User: The target is the acyl carrier protein of Eisenbacteria bacterium: MDDVLTQQVFSALAKVKPGVGEGLTAERTLESLGLDSLDTITLLFELEDQVGVSIPDEEARSARTVGDVIECIRRLKRVVAAGP
The starting nanobody, numbered sequentially along the chain: QVQLVESGGGLVQAGGSLRLACIASGRTSDIFAVAWFRQAPGKEREFVAAIRWRGTRTYYGESVKGRFTISRDNAKNTVYLQMNRLKPEDTAVYFCAAVVVQRDEYGGEYLDSFWGQGTQVTVSS

In silico complex, binder last:
Amino acid sequence: MDDVLTQQVFSALAKVKPGVGEGLTAERTLESLGLDSLDTITLLFELEDQVGVSIPDEEARSARTVGDVIECIRRLKRVVAAGP
Amino acid sequence: QVQLVESGGGLVQAGGSLRLACIASGRTSDIFAVAWFRQAPGKEREFVAAIRWRGTRTYYGESVKGRFTISRDNAKNTVYLQMNRLKPEDTAVYFCAAVVVQRDEYGGEYLDSFWGQGTQVTVSS
Repeated sequence: MDDVLTQQVFSALAKVKPGVGEGLTAERTLESLGLDSLDTITLLFELEDQVGVSIPDEEARSARTVGDVIECIRRLKRVVAAGP
Repeated sequence: QVQLVESGGGLVQAGGSLRLACIASGRTSDIFAVAWFRQAPGKEREFVAAIRWRGTRTYYGESVKGRFTISRDNAKNTVYLQMNRLKPEDTAVYFCAAVVVQRDEYGGEYLDSFWGQGTQVTVSS
């Protein structure tokens, strides 16, 4: 597993919604953490800044859980690492 | 603290265009991103578009993709929403929101949001 990526996502969530870090797991929905649509878009921007990948609009809108976000970024990093 | 004022709303016939502006004041150097939302009577607030304050990244809501364009002029602290091929379904109050970088007393960063009062857009058939 990529523990660094999970920590990056958790860190970004804490930046977007201060105080969310208690009980944060991959199974939590973004809605259950209290993130509204603005928070979600903000999170995606922050993650793109931290990780250096561009998240496609469809994937950004389809992510429902913290785990969905982690897996989306992991997949995008694999594509970049594989090269052309 | 950031204050936002929307302008450019009004009445327009279907097929027409409007350009909304969201003018920011206050601590504008700390703006991270700006977004537009809209709310029609009896409906939930709907995401319209968002733009990073730095760089070129944007996001659009599915119902407006291809018709609306978000842009910014950092020198004027303003974000624009160009709305083309307007439909009666676009009738709503449009709100802008700014996401701002804040720092706590330990030097940690967090993101906060500030909302404008909204501007009415009415598209007649």
Every structure and outcome here comes from computation, and none reflects a measured affinity.

In the binder's CDR2, R52 touches target F45 and forms a salt bridge with D49. Y59 lies against target I41, L44, F45 and D57 and hydrogen-bonds to E48. Is R52K+Y59Q predicted to be a worse binder than the start?

Expert: No, it is predicted to bind better and becomes the incumbent. K52 keeps both of the arginine's contacts, while Q59 retains a clear contact only with target F45. The contacts don't explain the gain, and neither mutation can be credited alone.

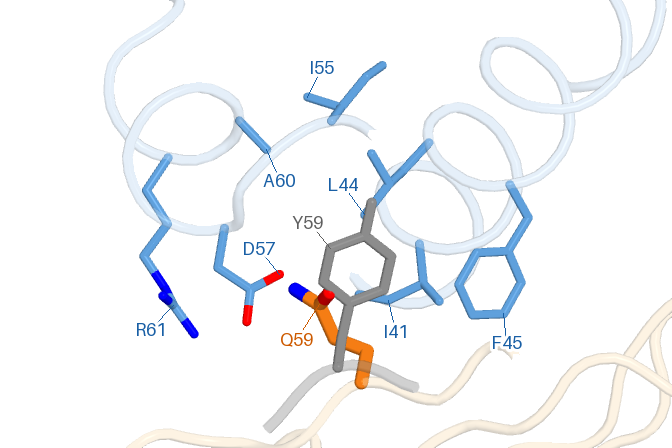
Binder Y59Q, old side chain gray and new orange, with target residues including I41, L44, F45 and D57 in blue. In every panel, a dashed line is a polar contact in that particular model; some don't hold up in repeat predictions, and the text doesn't count them.

User: Also in CDR2, I51 grazes target F45. R57 touches target F45 and E48, forms salt bridges with E48 and D57, and hydrogen-bonds to the I55 backbone. Is I51G+R57W likely to harm binding?

Expert: Yes, it is likely harmful. W57 rests against target F45, E48 and S54 but makes none of those polar bonds. Leaving E48 without a polar partner may be costly, or glycine may loosen the binder's strand.

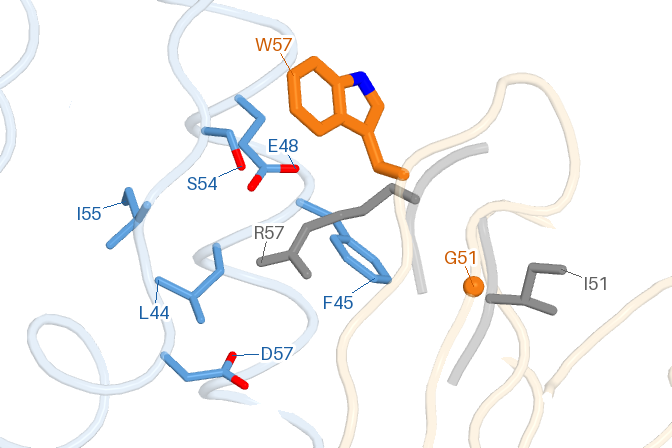
Binder R57W and I51G with target F45, E48, I55 and D57.

User: L111 in CDR3 touches target K15 and T42, and its backbone hydrogen-bonds to that of K15. If I introduce L111F, what happens to binding?

Expert: Predicted binding increases, and this mutant is the new incumbent. F111 keeps those contacts and adds target V16 and E46. The broad ring probably covers this surface more fully than leucine does.

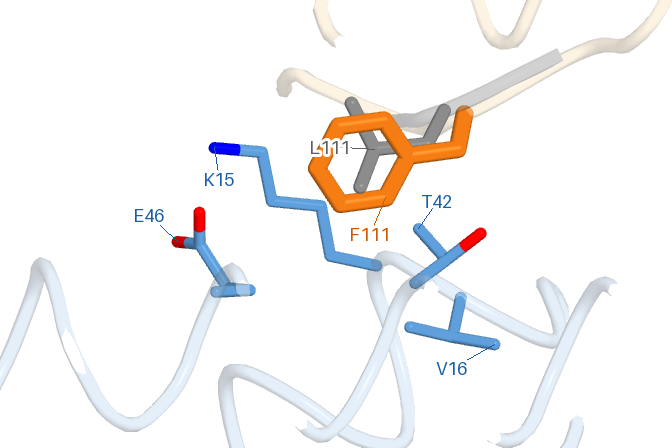
Binder L111F with target K15, V16, T42 and E46.

User: K52 touches target F45 and pairs with D49, while V101 in CDR3 has no consistent contact. Would K52R+V101R be a gain or a loss?

Expert: Neither is predicted, so the incumbent stays. R52 makes the same contacts as lysine, and R101 forms a salt bridge with target E46. However, binder E109 now sits near the like-charged E46, and binder K65 loses its bridge to target D57, which may offset the new pair.

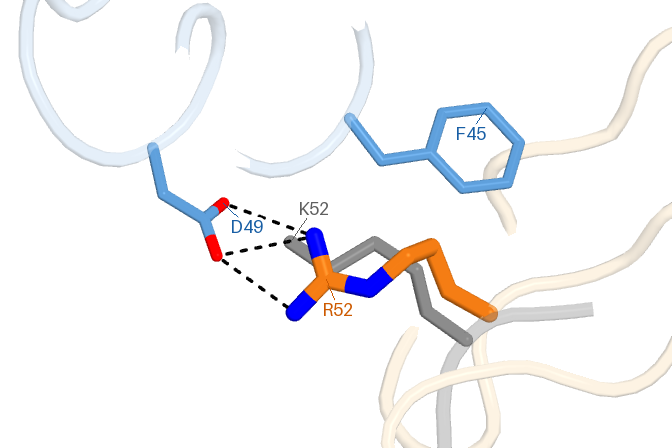
Binder K52R with target F45 and D49.

User: F111 covers target K15, V16, T42 and E46. Does F111S improve the predicted affinity?

Expert: No, predicted affinity drops. S111 keeps only the backbone hydrogen bond, and a new contact between binder V101 and target K15 doesn't compensate. Serine is probably too small to cover the patch.

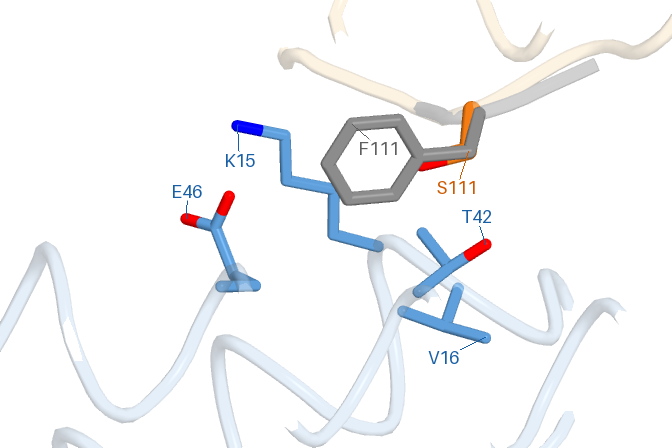
Binder F111S with target K15, V16, T42 and E46.

User: D112 in CDR3 has no lasting contact with the target. Is the D112E mutant expected to bind worse?

Expert: No, about equally in the prediction. E112 keeps the charge and also fails to engage the target, so the extra length probably matters little.

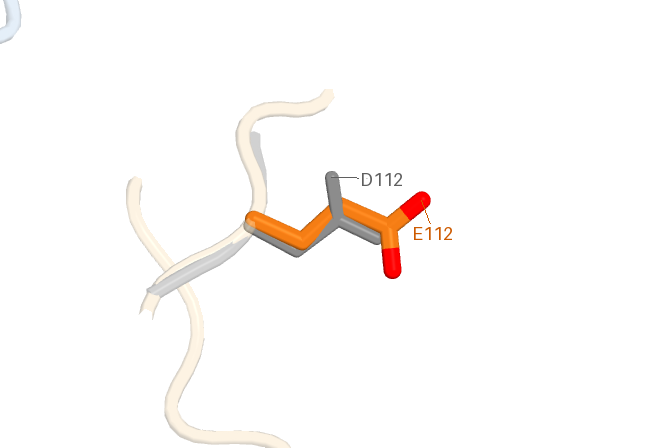
Binder D112E, with no target residue close enough to be drawn.

User: I51 only brushes target F45, and Y110 in CDR3 rests on target P18. Is I51K+Y110R predicted to be a worse binder than the incumbent?

Expert: No, it is predicted to bind about the same. K51 still brushes F45 and R110 still meets P18. Arginine's long chain can apparently stand in for the ring against this loop proline.

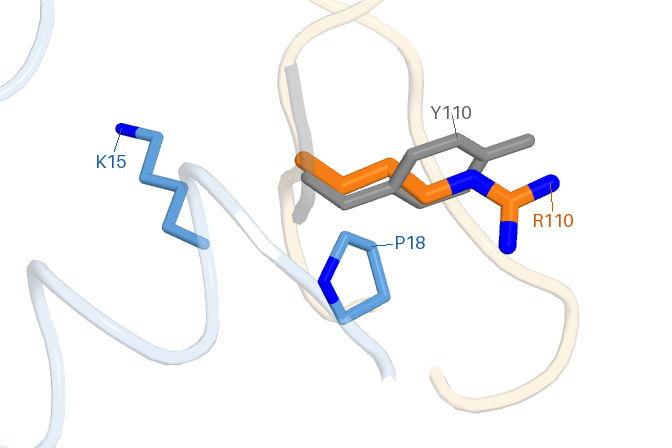
Binder Y110R with target K15 and P18.

User: A50 in CDR2 sits against target F45, and Q59 now lightly touches target I41, L44, F45 and D57. Is A50I+Q59I likely to be harmful?

Expert: Yes, likely very harmful. The mutant cannot be placed reliably on the target, so its contacts are unknown. A branched side chain at 50 may crowd F45, though I59 could also be responsible.

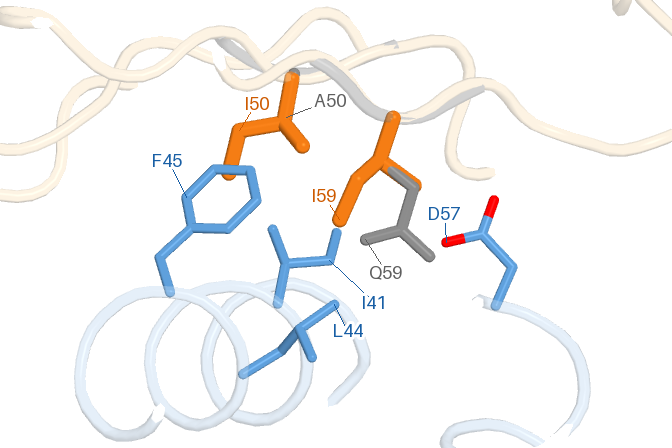
Binder Q59I and A50I, laid onto the earlier design's pose, with target I41, L44, F45 and D57.

User: E109 in CDR3 forms a salt bridge with target K15. What happens to binding with E109W?

Expert: Predicted binding stays put. W109 gives up the bridge and lies against target K15 and E46. The added surface may replace the charge pair, or the pair may contribute little.

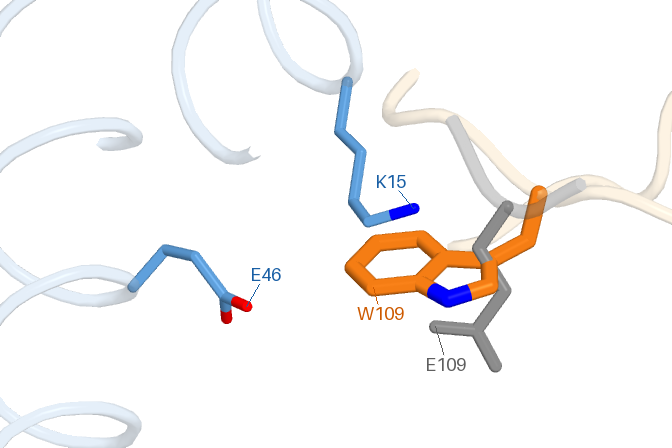
Binder E109W with target K15 and E46.

User: Would F111I, replacing the ring that spans target K15, V16, T42 and E46, be a gain or a loss?

Expert: A predicted loss. I111 keeps the backbone bond and touches K15, V16 and T42, but misses E46. Leucine also fell short there, which suggests that the ring's reach and flat shape matter beyond simple hydrophobicity.

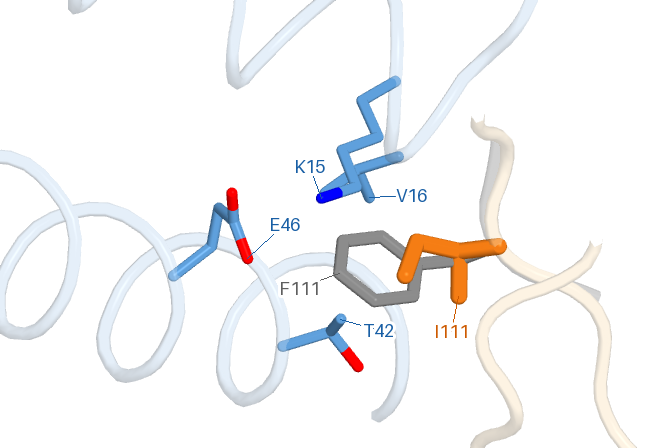
Binder F111I with target K15, V16, T42 and E46.

User: F32 in CDR1 lies across target T42, F45 and E46, and V99 in CDR3 touches target L38 and T42. Does F32L+V99Q improve affinity?

Expert: No, predicted affinity drops sharply. L32 has no stable contact, while Q99 keeps both of valine's and adds a hydrogen bond to T42. Losing the ring against this target helix is a plausible cause, but a polar group beside L38 may also hurt.

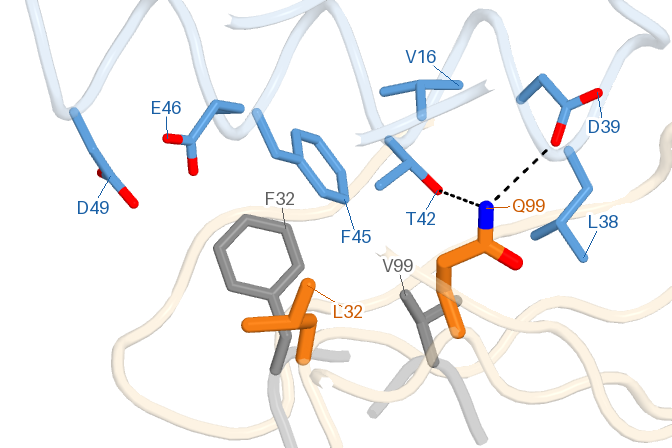
Binder V99Q and F32L with target L38, T42, F45 and E46.

User: A50 and R57 both touch target F45, and R57 also bonds to target E48, D57 and the I55 backbone. Is A50Q+R57S expected to bind worse?

Expert: Yes, far worse in the prediction. Q50 presses against target I41 and F45. S57 touches F45 and hydrogen-bonds to E48, without the salt bridges or the I55 bond. Both mutants that enlarge A50 fare very badly, suggesting a tight, nonpolar space, although neither isolates that change.

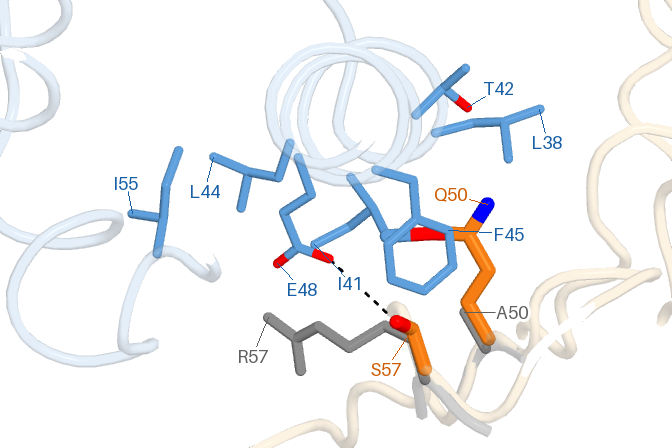
Binder R57S and A50Q with target I41, F45, E48 and I55.

User: Y110 meets target P18, and F111 covers target K15, V16, T42 and E46. Is Y110Q+F111N predicted to be a worse binder than the incumbent?

Expert: Yes, it is predicted to bind worse. Q110 still meets P18, but N111 holds only K15, and binder V99 slips off target T42. The lost ring at 111 is the likelier cause, given how serine and isoleucine fare there.

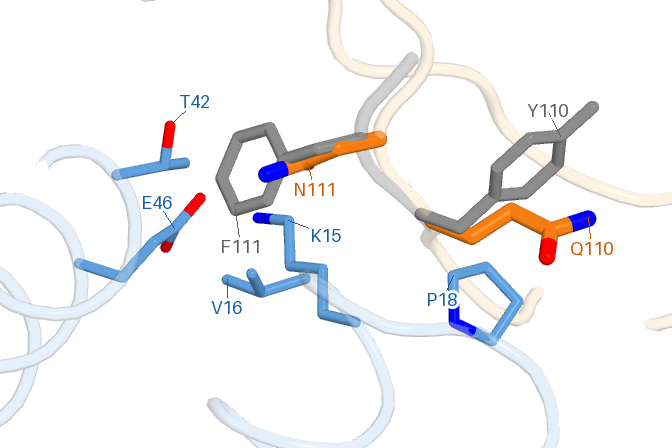
Binder F111N and Y110Q with target K15, V16, P18, T42 and E46.

User: S113 in CDR3 just reaches target L38. Is S113D likely to be harmful?

Expert: No, it is likely neutral, and the incumbent stays. D113 makes fuller contact with L38, but its charge finds no partner, which may be why nothing is gained.

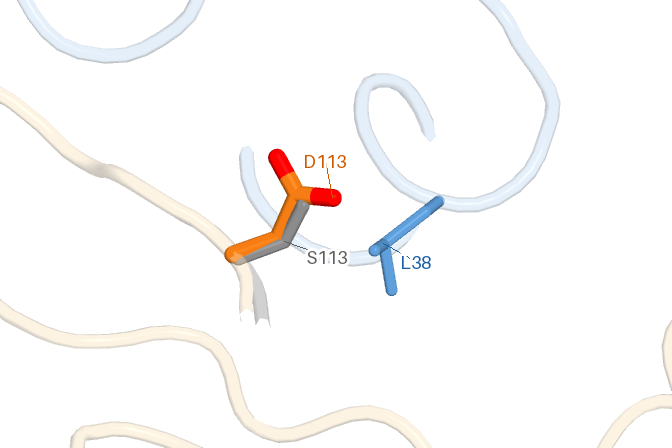
Binder S113D with target L38.

User: Q59 skims target I41, L44, F45 and D57, and S113 skims target L38. What happens to binding with Q59F+S113R?

Expert: Predicted binding increases, making this the incumbent. F59 settles against all four residues and target R61, while R113 touches L38 and forms salt bridges with target D36 and D39. The backbone of binder Y60 gains a hydrogen bond to R61, though binder K65 loses its bridge to D57 and W115 leaves L38. A ring suits the largely hydrophobic patch and arginine suits the acidic pair, so either or both could be responsible.

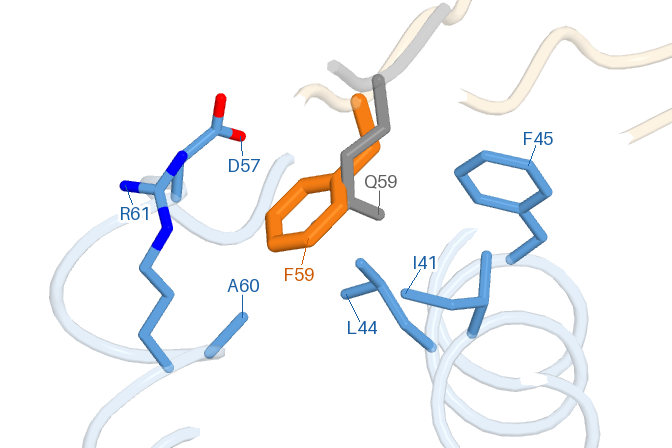
Binder Q59F with target I41, L44, F45, D57 and R61.

User: E109 lies along target K15 and pairs with its charge. Would E109D be a gain or a loss?

Expert: Neither, by prediction. The shorter D109 touches K15 without forming the salt bridge. Together with the tryptophan mutant, this suggests the bridge is dispensable.

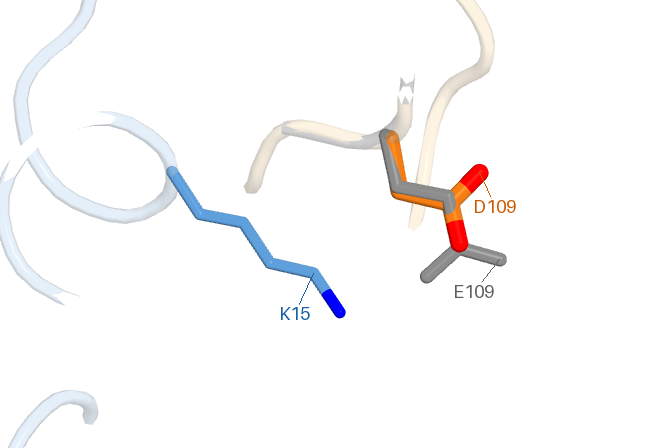
Binder E109D with target K15.

User: K52 touches target F45 and bridges to D49, and V99 touches target L38 and T42. Does K52Y+V99A improve affinity?

Expert: No, predicted affinity drops. Y52 keeps F45 but loses the D49 bridge, and A99 keeps T42 but no longer reaches L38. Either loss could account for the result.

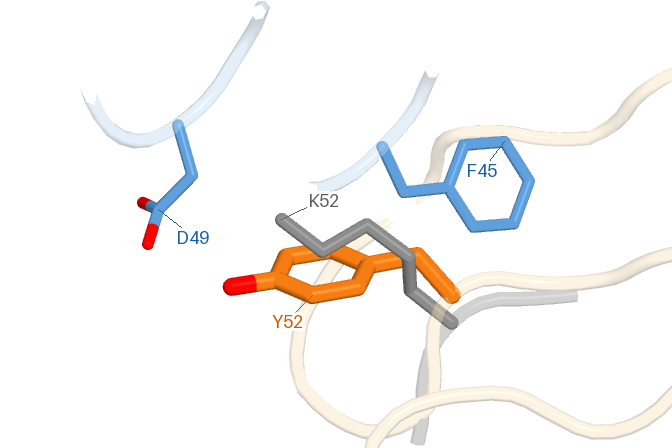
Binder K52Y with target F45 and D49.

User: R57 touches target F45, bridges to E48 and D57, and bonds to the I55 backbone. Is the R57N mutant expected to bind worse?

Expert: No, it is predicted to bind about equally, so the incumbent stays. N57 keeps F45 and hydrogen-bonds to E48. Nearby, binder F59 trades target D57 and R61 for I55, and the Y60 backbone bonds to D57, which may compensate. The salt bridges appear replaceable here, so their loss need not explain the earlier drops with tryptophan or serine.

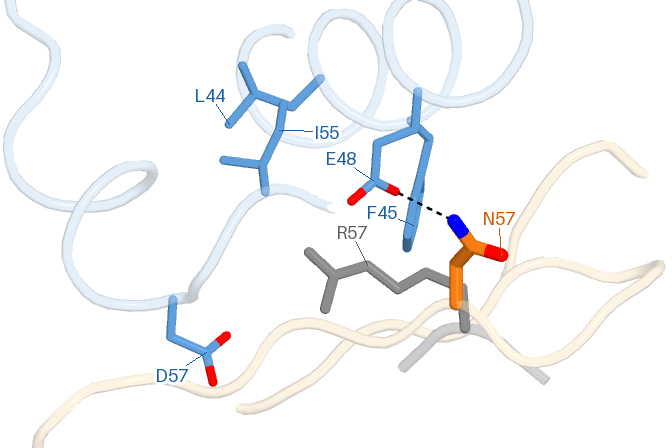
Binder R57N with target F45, E48, I55 and D57.

User: Which design is best overall?

Expert: The last incumbent, which differs from the start by R52K+Y59F+L111F+S113R. It has a confidently modelled interface and is predicted to bind far better than the start.

Its sequence: QVQLVESGGGLVQAGGSLRLACIASGRTSDIFAVAWFRQAPGKEREFVAAIKWRGTRTFYGESVKGRFTISRDNAKNTVYLQMNRLKPEDTAVYFCAAVVVQRDEYGGEYFDRFWGQGTQVTVSS

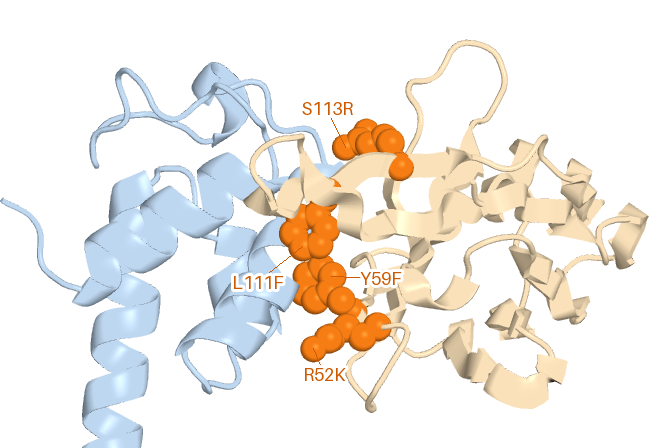
The final complex, with the target pale blue, the binder pale orange and the side chains that differ from the start as orange spheres.

User: What does this target want from a binder?

Expert: The predictions favor close packing along the target helix bearing L38, I41, T42 and F45. Binder F32, A33, A50, K52, R57 and F59 surround target F45, while framework F37 and F47 meet L38 and I41, and V99 touches L38 and T42. The clearest preference is phenylalanine at binder 111, spanning target K15, V16, T42 and E46, where it beats leucine, isoleucine and serine.

At the acidic edges, they favor lysine or arginine at binder 52 for target D49, and arginine or asparagine at 57 for E48. Arginine at 113, facing target D36 and D39, is favored together with phenylalanine at 59. Binder positions 109, 110 and 112 appear tolerant, and adding a salt bridge does not guarantee a predicted gain.

Avoid small, polar or aliphatic replacements for F111. On the less certain evidence of paired mutations, also avoid enlarging A50, removing the F32 ring, shrinking V99 or making it polar, dropping the positive charge at 52, and putting tryptophan at 57.